# Designing a minibinder for a GUN4-like protein

The surface this binder covers is a patchwork of short helices and loops, where exposed aromatic side chains lie among lysines, an arginine and acidic residues. It belongs to a GUN4-like domain-containing protein from Porphyridium.

The target sequence, possibly a single domain of that protein: MKLQENNIDSKDNLLEIFKQLNQKEICEQLEQVDSQDAQYLDFLIDILRSRKVSEKNFPTYVDALIYEYVYKHDPALLEAKFKEGLLILQSESNVNYQDLQNLLINKEFLEADLLTQKKLREVTRLQSREWLYFTDIKKIPSMDLEIIDRLWRIHSLDNFGFSIQKKIWLSVNKDWKQLWSKIGWEVNNQPLRYPNEFTWDINAPKGHLPLFNQLRGVHVLSEIFNHKNCKVDS

The starting binder, 81 residues long: MTLKEILEEIKKLPPEEQLEGLEEITEEILENGTKEDYQLFLKIAKEAYKKYKEEEGEDSDENQVPYLFFSPSEIEILEKR

All structures and outcomes here come from computation, not experiment. Each candidate is made from the working design, the best so far, and compared with it. Substitutions always refer to the binder.

## 1. E76R

Is E76R, in helix 5, a help, a hindrance or neither for binding? Neither, by prediction. E76 forms a salt bridge with the target's K177. Arginine pairs with the target's E186 instead, and lies against N189, hydrogen bonding to its backbone. One charge pair seems to stand in for the other, and the working design keeps E76.

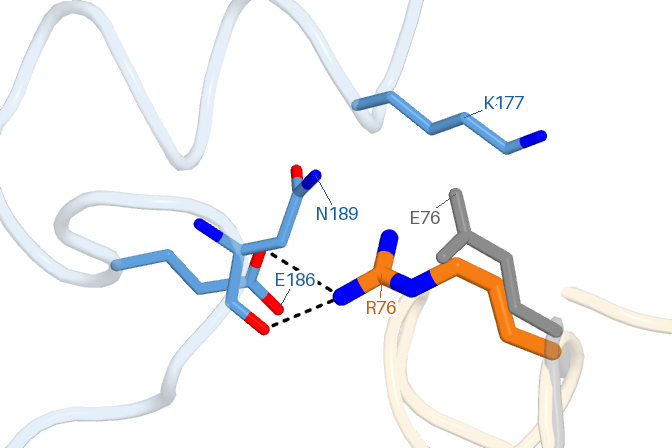
E76R near the target's K177, E186 and N189, with the old side chain gray, the new one orange and target residues blue. Here and below, any dashes link polar atoms that lie close in one sampled model; the text counts only contacts that most of the models share.

## 2. P72T

Should we worry that P72T, also in helix 5, might harm binding? No, predicted binding improves greatly. Proline rests against the target's W176, K177 and W180, while threonine meets K177 and E186. Farther away, the binder's E16 and E20 gain contact with the target's F134, and the binder's E20 moves clear of the like-charged target residue D136. Since threonine gives up the tryptophans, the benefit may come from the whole binder settling differently. P72T enters the working design.

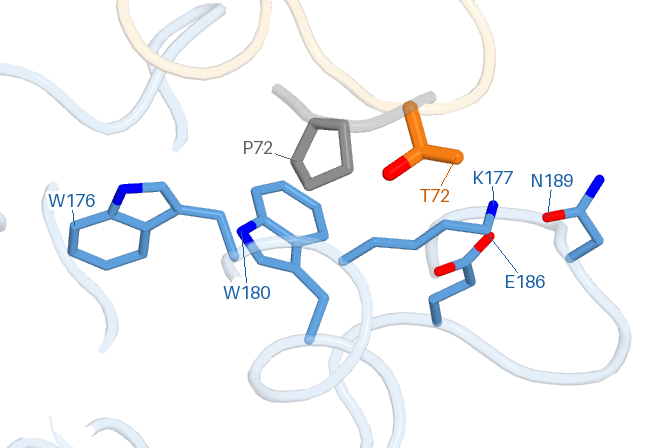
P72T with the target's W176, K177, W180, E186 and N189.

## 3. E27D

What would you expect from E27D, in helix 2? Expect weaker binding, according to the prediction. Glutamate lies along the target's R216, and the shorter aspartate forms a salt bridge with it. That sounds attractive, but the longer side chain's packing may be worth more here. E27 stays.

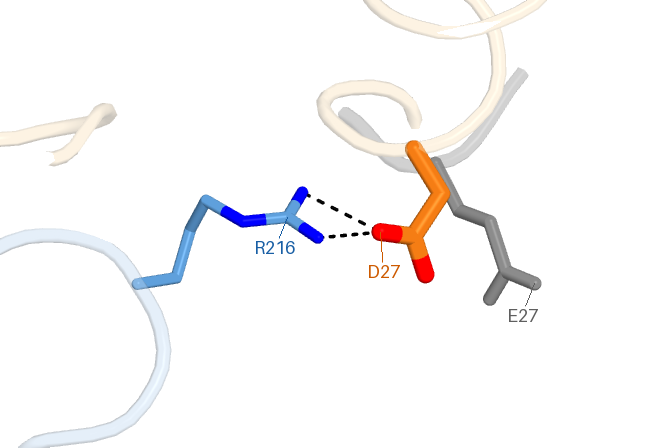
E27D beside the target's R216.

## 4. E20L/E23D

What is your verdict on E20L/E23D, both in helix 2? The pair is a predicted help. E20 touches the target's Y133, F134 and T135, hydrogen bonding to the last, whereas leucine leans on Y133. D23 keeps the hydrogen bond that E23 makes to the target's H219, and trades packing with F134 for Y133 and H219.

A nonpolar leucine plausibly suits this aromatic patch better than a charge does, but neither substitution is tried alone, so neither can take the credit. Both are carried forward.

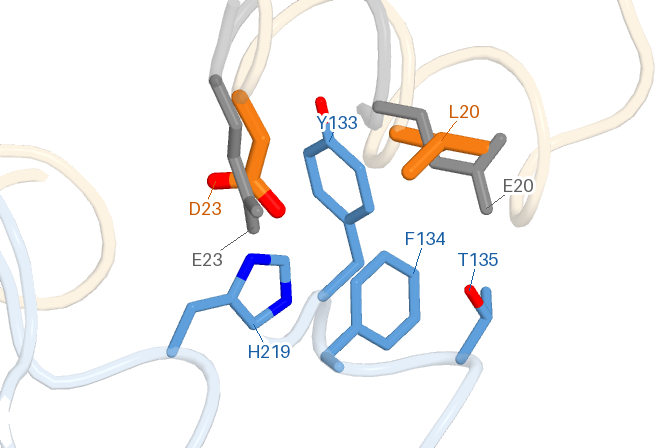
E20L/E23D with the target's Y133, F134, T135 and H219.

## 5. T26E

Is there reason to fear T26E, in helix 2? Yes, binding is predicted to worsen sharply. Threonine only grazes the target's R216. Glutamate might seem a natural partner for that arginine, yet the candidate yields no reliable bound structure. A longer, charged side chain may fit poorly here, though there are no new contacts to confirm it. T26 remains.

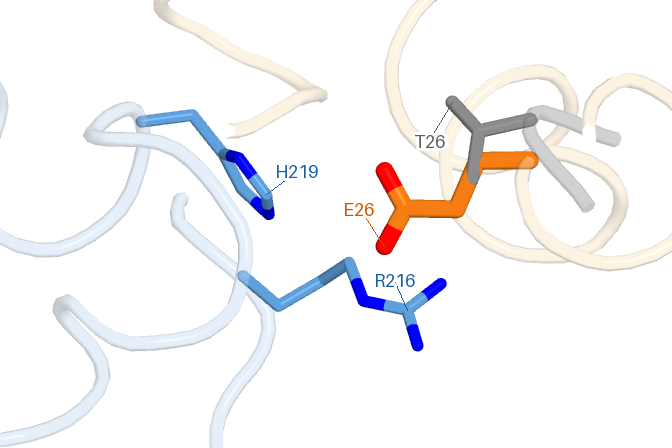
T26E near the target's R216 and H219.

## 6. L68H

What should happen with L68H, in helix 4? Expect much weaker binding in the model. Leucine sits against the target's H219 while its backbone hydrogen bonds to the backbones of V218 and H219. Histidine touches both residues but loses the bond to V218, and the binder's D23 no longer packs with H219. The polar ring probably disturbs a close backbone pairing that leucine allows. L68 is retained.

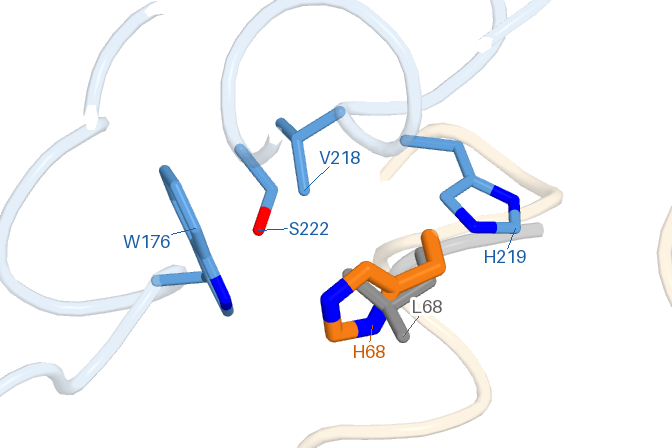
L68H among the target's W176, V218, H219 and S222.

## 7. F69M

Does F69M, next along helix 4, help, hinder or do neither? Neither, really, as computed. Phenylalanine contacts the target's H219, while methionine merely brushes R216, G217 and H219. Meanwhile the binder's E27 gains a salt bridge with R216 and its L68 gains contact with V218, which may compensate. The working design keeps F69.

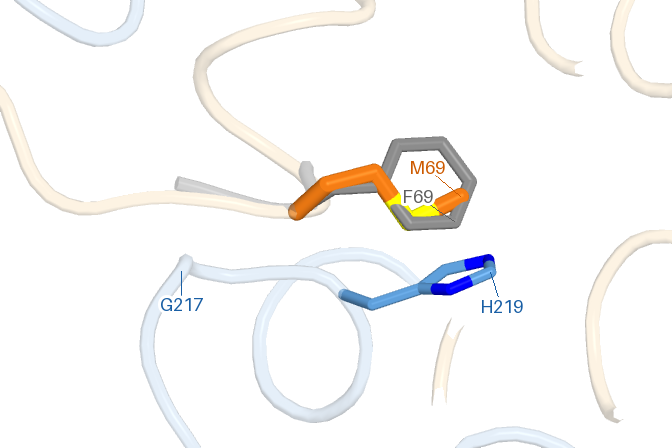
F69M beside the target's G217 and H219.

## 8. L19M

Should L19M, in helix 2, make us nervous? No, it seems to leave predicted binding alone. Leucine meets the target's F134, and methionine preserves that contact while also reaching H219. Either flexible, nonpolar side chain apparently serves, and L19 stays.

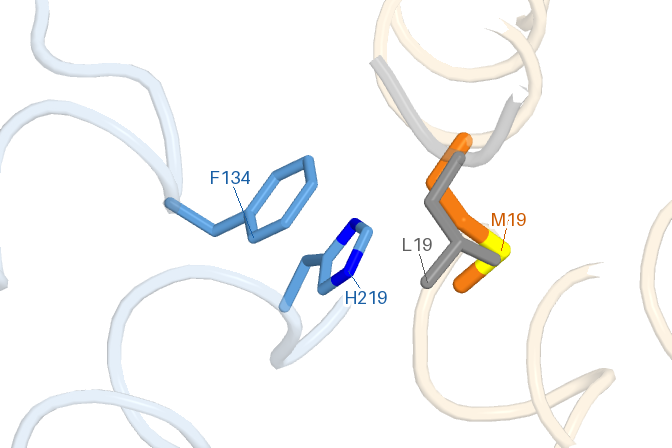
L19M with the target's F134 and H219.

## 9. E24D/E76F

What would you expect from E24D/E76F, in helices 2 and 5? Far weaker binding is predicted. In the working design, E24 lies against the target's Y133 and E76 hydrogen bonds to its N189. The candidate cannot be placed on the target with confidence. Aspartate may fall short of Y133, or phenylalanine may suit a polar site badly, but the two effects cannot be separated. Neither substitution is kept.

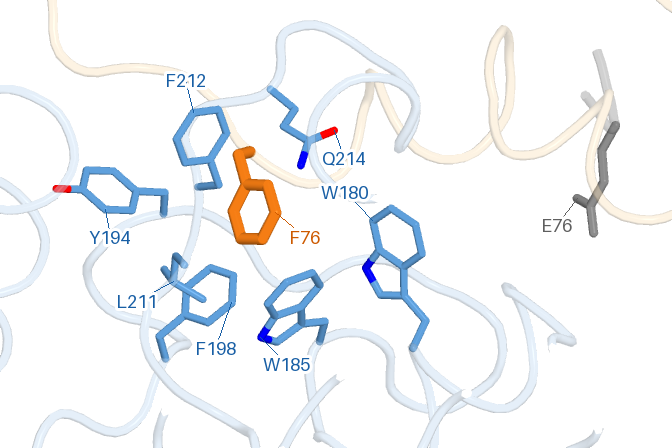
E76F, laid onto the earlier design's pose, with target residues including W180, W185, Y194 and F198.

## 10. Q64N

How would you judge Q64N, in helix 4? It is a large hindrance, by prediction. Glutamine rests against the target's D175 and W176 and hydrogen bonds to the W176 backbone. Asparagine still touches W176, but bonds to the backbone of K174 instead. The same amide on a shorter stalk appears unable to hold the original geometry. Q64 stays.

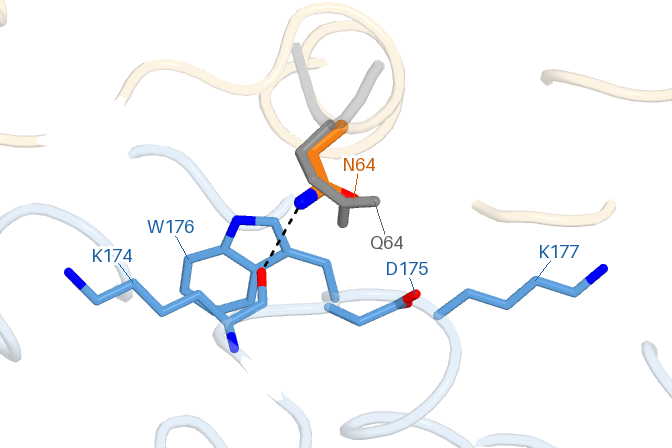
Q64N with the target's K174, D175, W176 and K177.

## 11. Y67M/E76L

Might Y67M/E76L, in helices 4 and 5, spoil binding? Yes, the predicted loss is large. Y67 lies against the target's W176 and K177 and pairs its backbone with V218. Methionine keeps all of this and adds packing with W180 and V218. Leucine at 76 loses the hydrogen bond to the target's N189 and finds no lasting partner, while the binder's D23 and F69 stop packing with H219. The missing ring, the missing polar group or both could be responsible. The working design is unchanged.

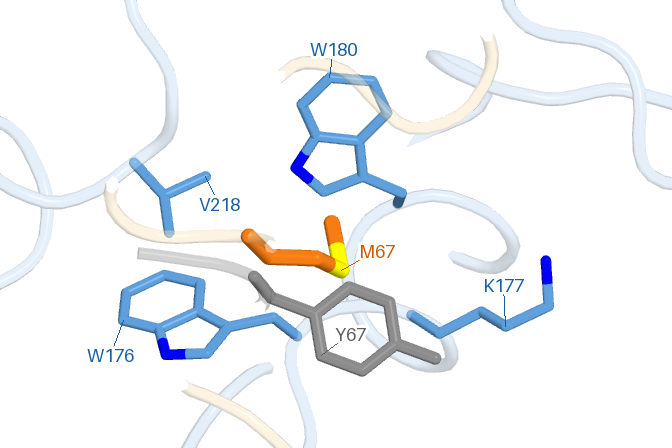
Y67M with the target's W176, K177, W180 and V218.

## 12. E58P

What do you anticipate from E58P, in the loop after helix 3? Expect a steep drop in computed binding. Glutamate has only a glancing contact with the target's N226, and proline has no consistent one. The binder's Y52 also loses its hydrogen bond to the target's K138. Proline restricts the backbone, so it may reshape the loop and shift the neighbouring helix. E58 remains.

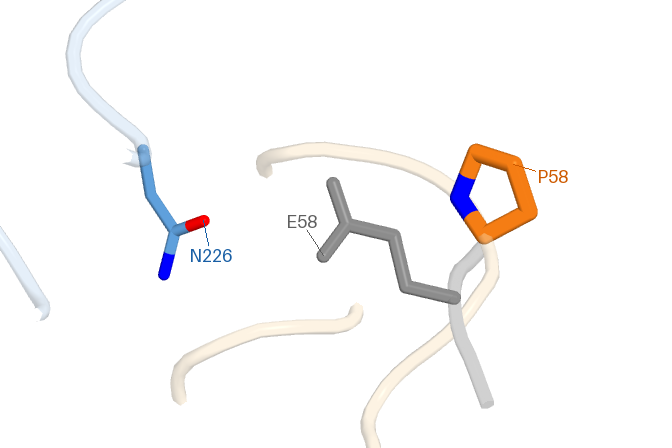
E58P near the target's N226.

## 13. L19F

Is L19F, in helix 2, a help, a hindrance or neither? It is a major predicted hindrance. Leucine contacts the target's F134, but with phenylalanine no dependable complex emerges. Since methionine is tolerated here, the likely trouble is the ring's bulk and rigidity. L19 is kept.

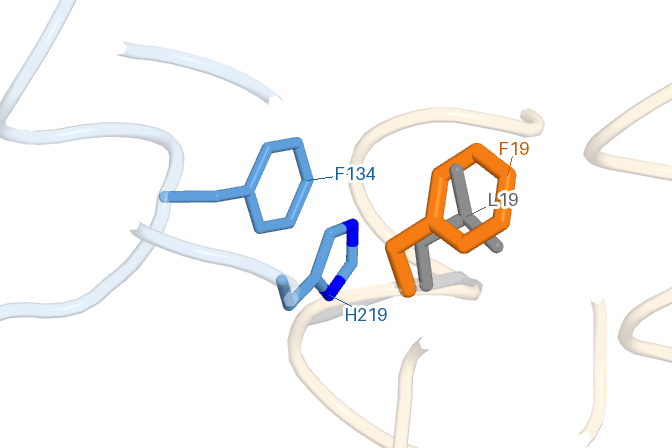
L19F, laid onto the earlier design's pose, with the target's F134 and H219.

## 14. T72P

Should we worry about T72P, which returns proline to helix 5? No, it is predicted to enhance binding. Threonine at this stage touches only the target's K177, whereas proline meets K177, W180 and E186. The binder's S71 also gains a backbone hydrogen bond to the backbone of the target's R216.

The opposite substitution helped earlier, before E20L/E23D was present. The preference at 72 may therefore depend on how helix 2 seats the binder, although the contacts do not fully explain the reversal. Proline rejoins the working design.

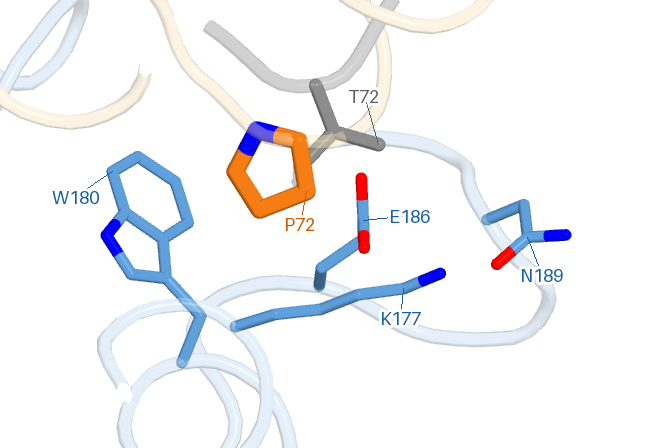
T72P with the target's K177, W180, E186 and N189.

## 15. Q64E

What would you expect from Q64E, in helix 4? Much weaker binding is the prediction. Glutamine both touches the target's W176 and hydrogen bonds to its backbone. Glutamate still hydrogen bonds to W176 but loses the packing. It matches glutamine's length, yet cannot donate a hydrogen bond and brings negative charge near the target's D175. Taken with Q64N, this suggests that both reach and a neutral amide matter. Q64 stays.

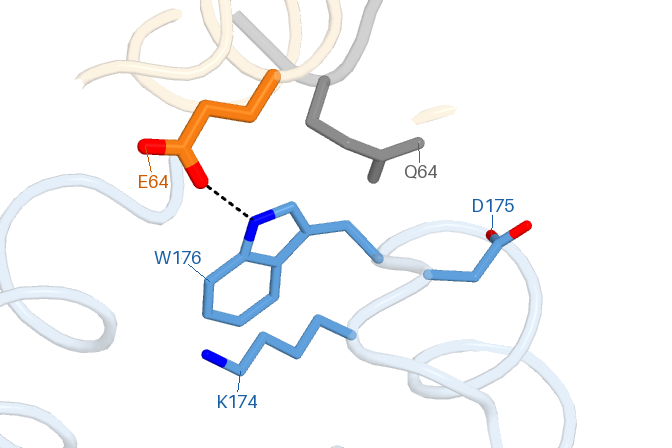
Q64E with the target's K174, D175 and W176.

## 16. P72E

What is your call on P72E, in helix 5? It is a severe hindrance in the model. Proline nestles against the target's K177, W180 and E186, while the glutamate candidate has no trustworthy bound structure. Proline and threonine are both compact and uncharged, so a long acid near E186 may be the problem. P72 is retained.

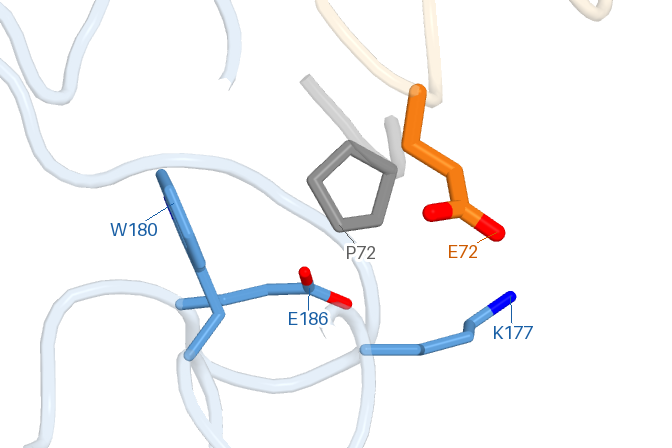
P72E with the target's K177, W180 and E186.

## 17. Y67F

Is Y67F, in helix 4, cause for concern? No, predicted binding is about the same. Like tyrosine, phenylalanine lies against the target's W176 and K177 and pairs its backbone with V218. The hydroxyl appears dispensable, but removing it brings no clear gain, so Y67 stays.

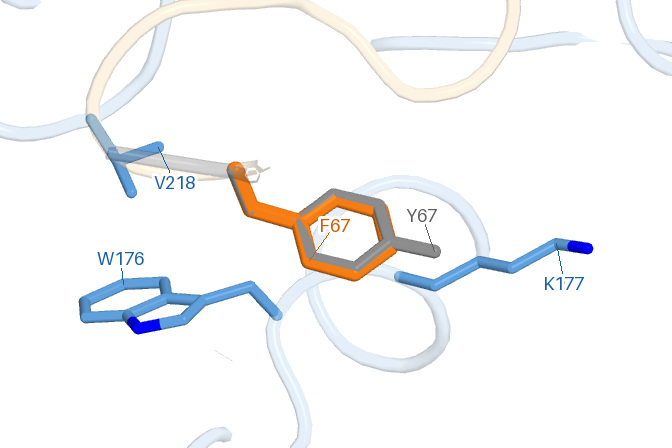
Y67F with the target's W176, K177 and V218.

## What this target wants

The best design is candidate 14, which differs from the start only by E20L/E23D. Its modelled interface is confident, and its predicted binding is far better than the starting binder's.

Its sequence: MTLKEILEEIKKLPPEEQLLGLDEITEEILENGTKEDYQLFLKIAKEAYKKYKEEEGEDSDENQVPYLFFSPSEIEILEKR

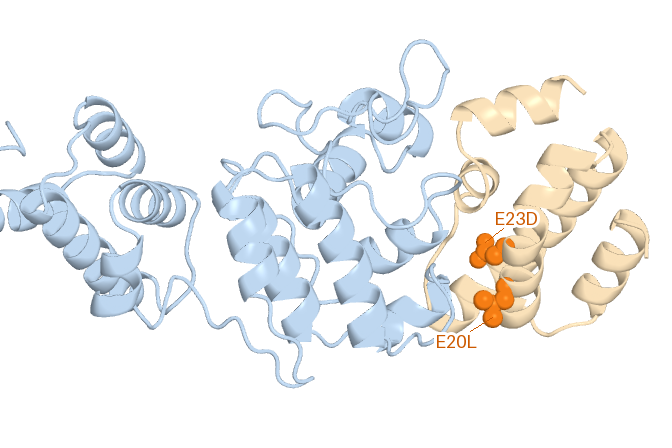
The final complex, with the target pale blue, the binder pale orange and side chains that differ from the start as orange spheres.

Against the target's Y133, F134 and T135, the predictions favor leucine or methionine at binder position 19, and L20 together with D23. The binder's E24 hydrogen bonds to Y133, while its Y52 and E56 hold the target's K138. Beside the target's R216, they favor keeping the binder's T26 and E27.

Along the target's W176, K177, V218 and H219, they favor glutamine at 64, tyrosine or phenylalanine at 67, and leucine at 68, with the backbone hydrogen bonds of 67 and 68 intact. Position 69 accepts phenylalanine or methionine. Position 72, facing the target's K177, W180 and E186, prefers proline once L20 and D23 are present. Position 76 tolerates either charge, while nonpolar residues there appear only in pairs that fare badly.

The predictions argue against phenylalanine at 19, histidine at 68, proline at 58, shorter side chains at 27 or 64, and glutamate at 26, 64 or 72. On this surface, fit seems to matter more than an extra charge pair.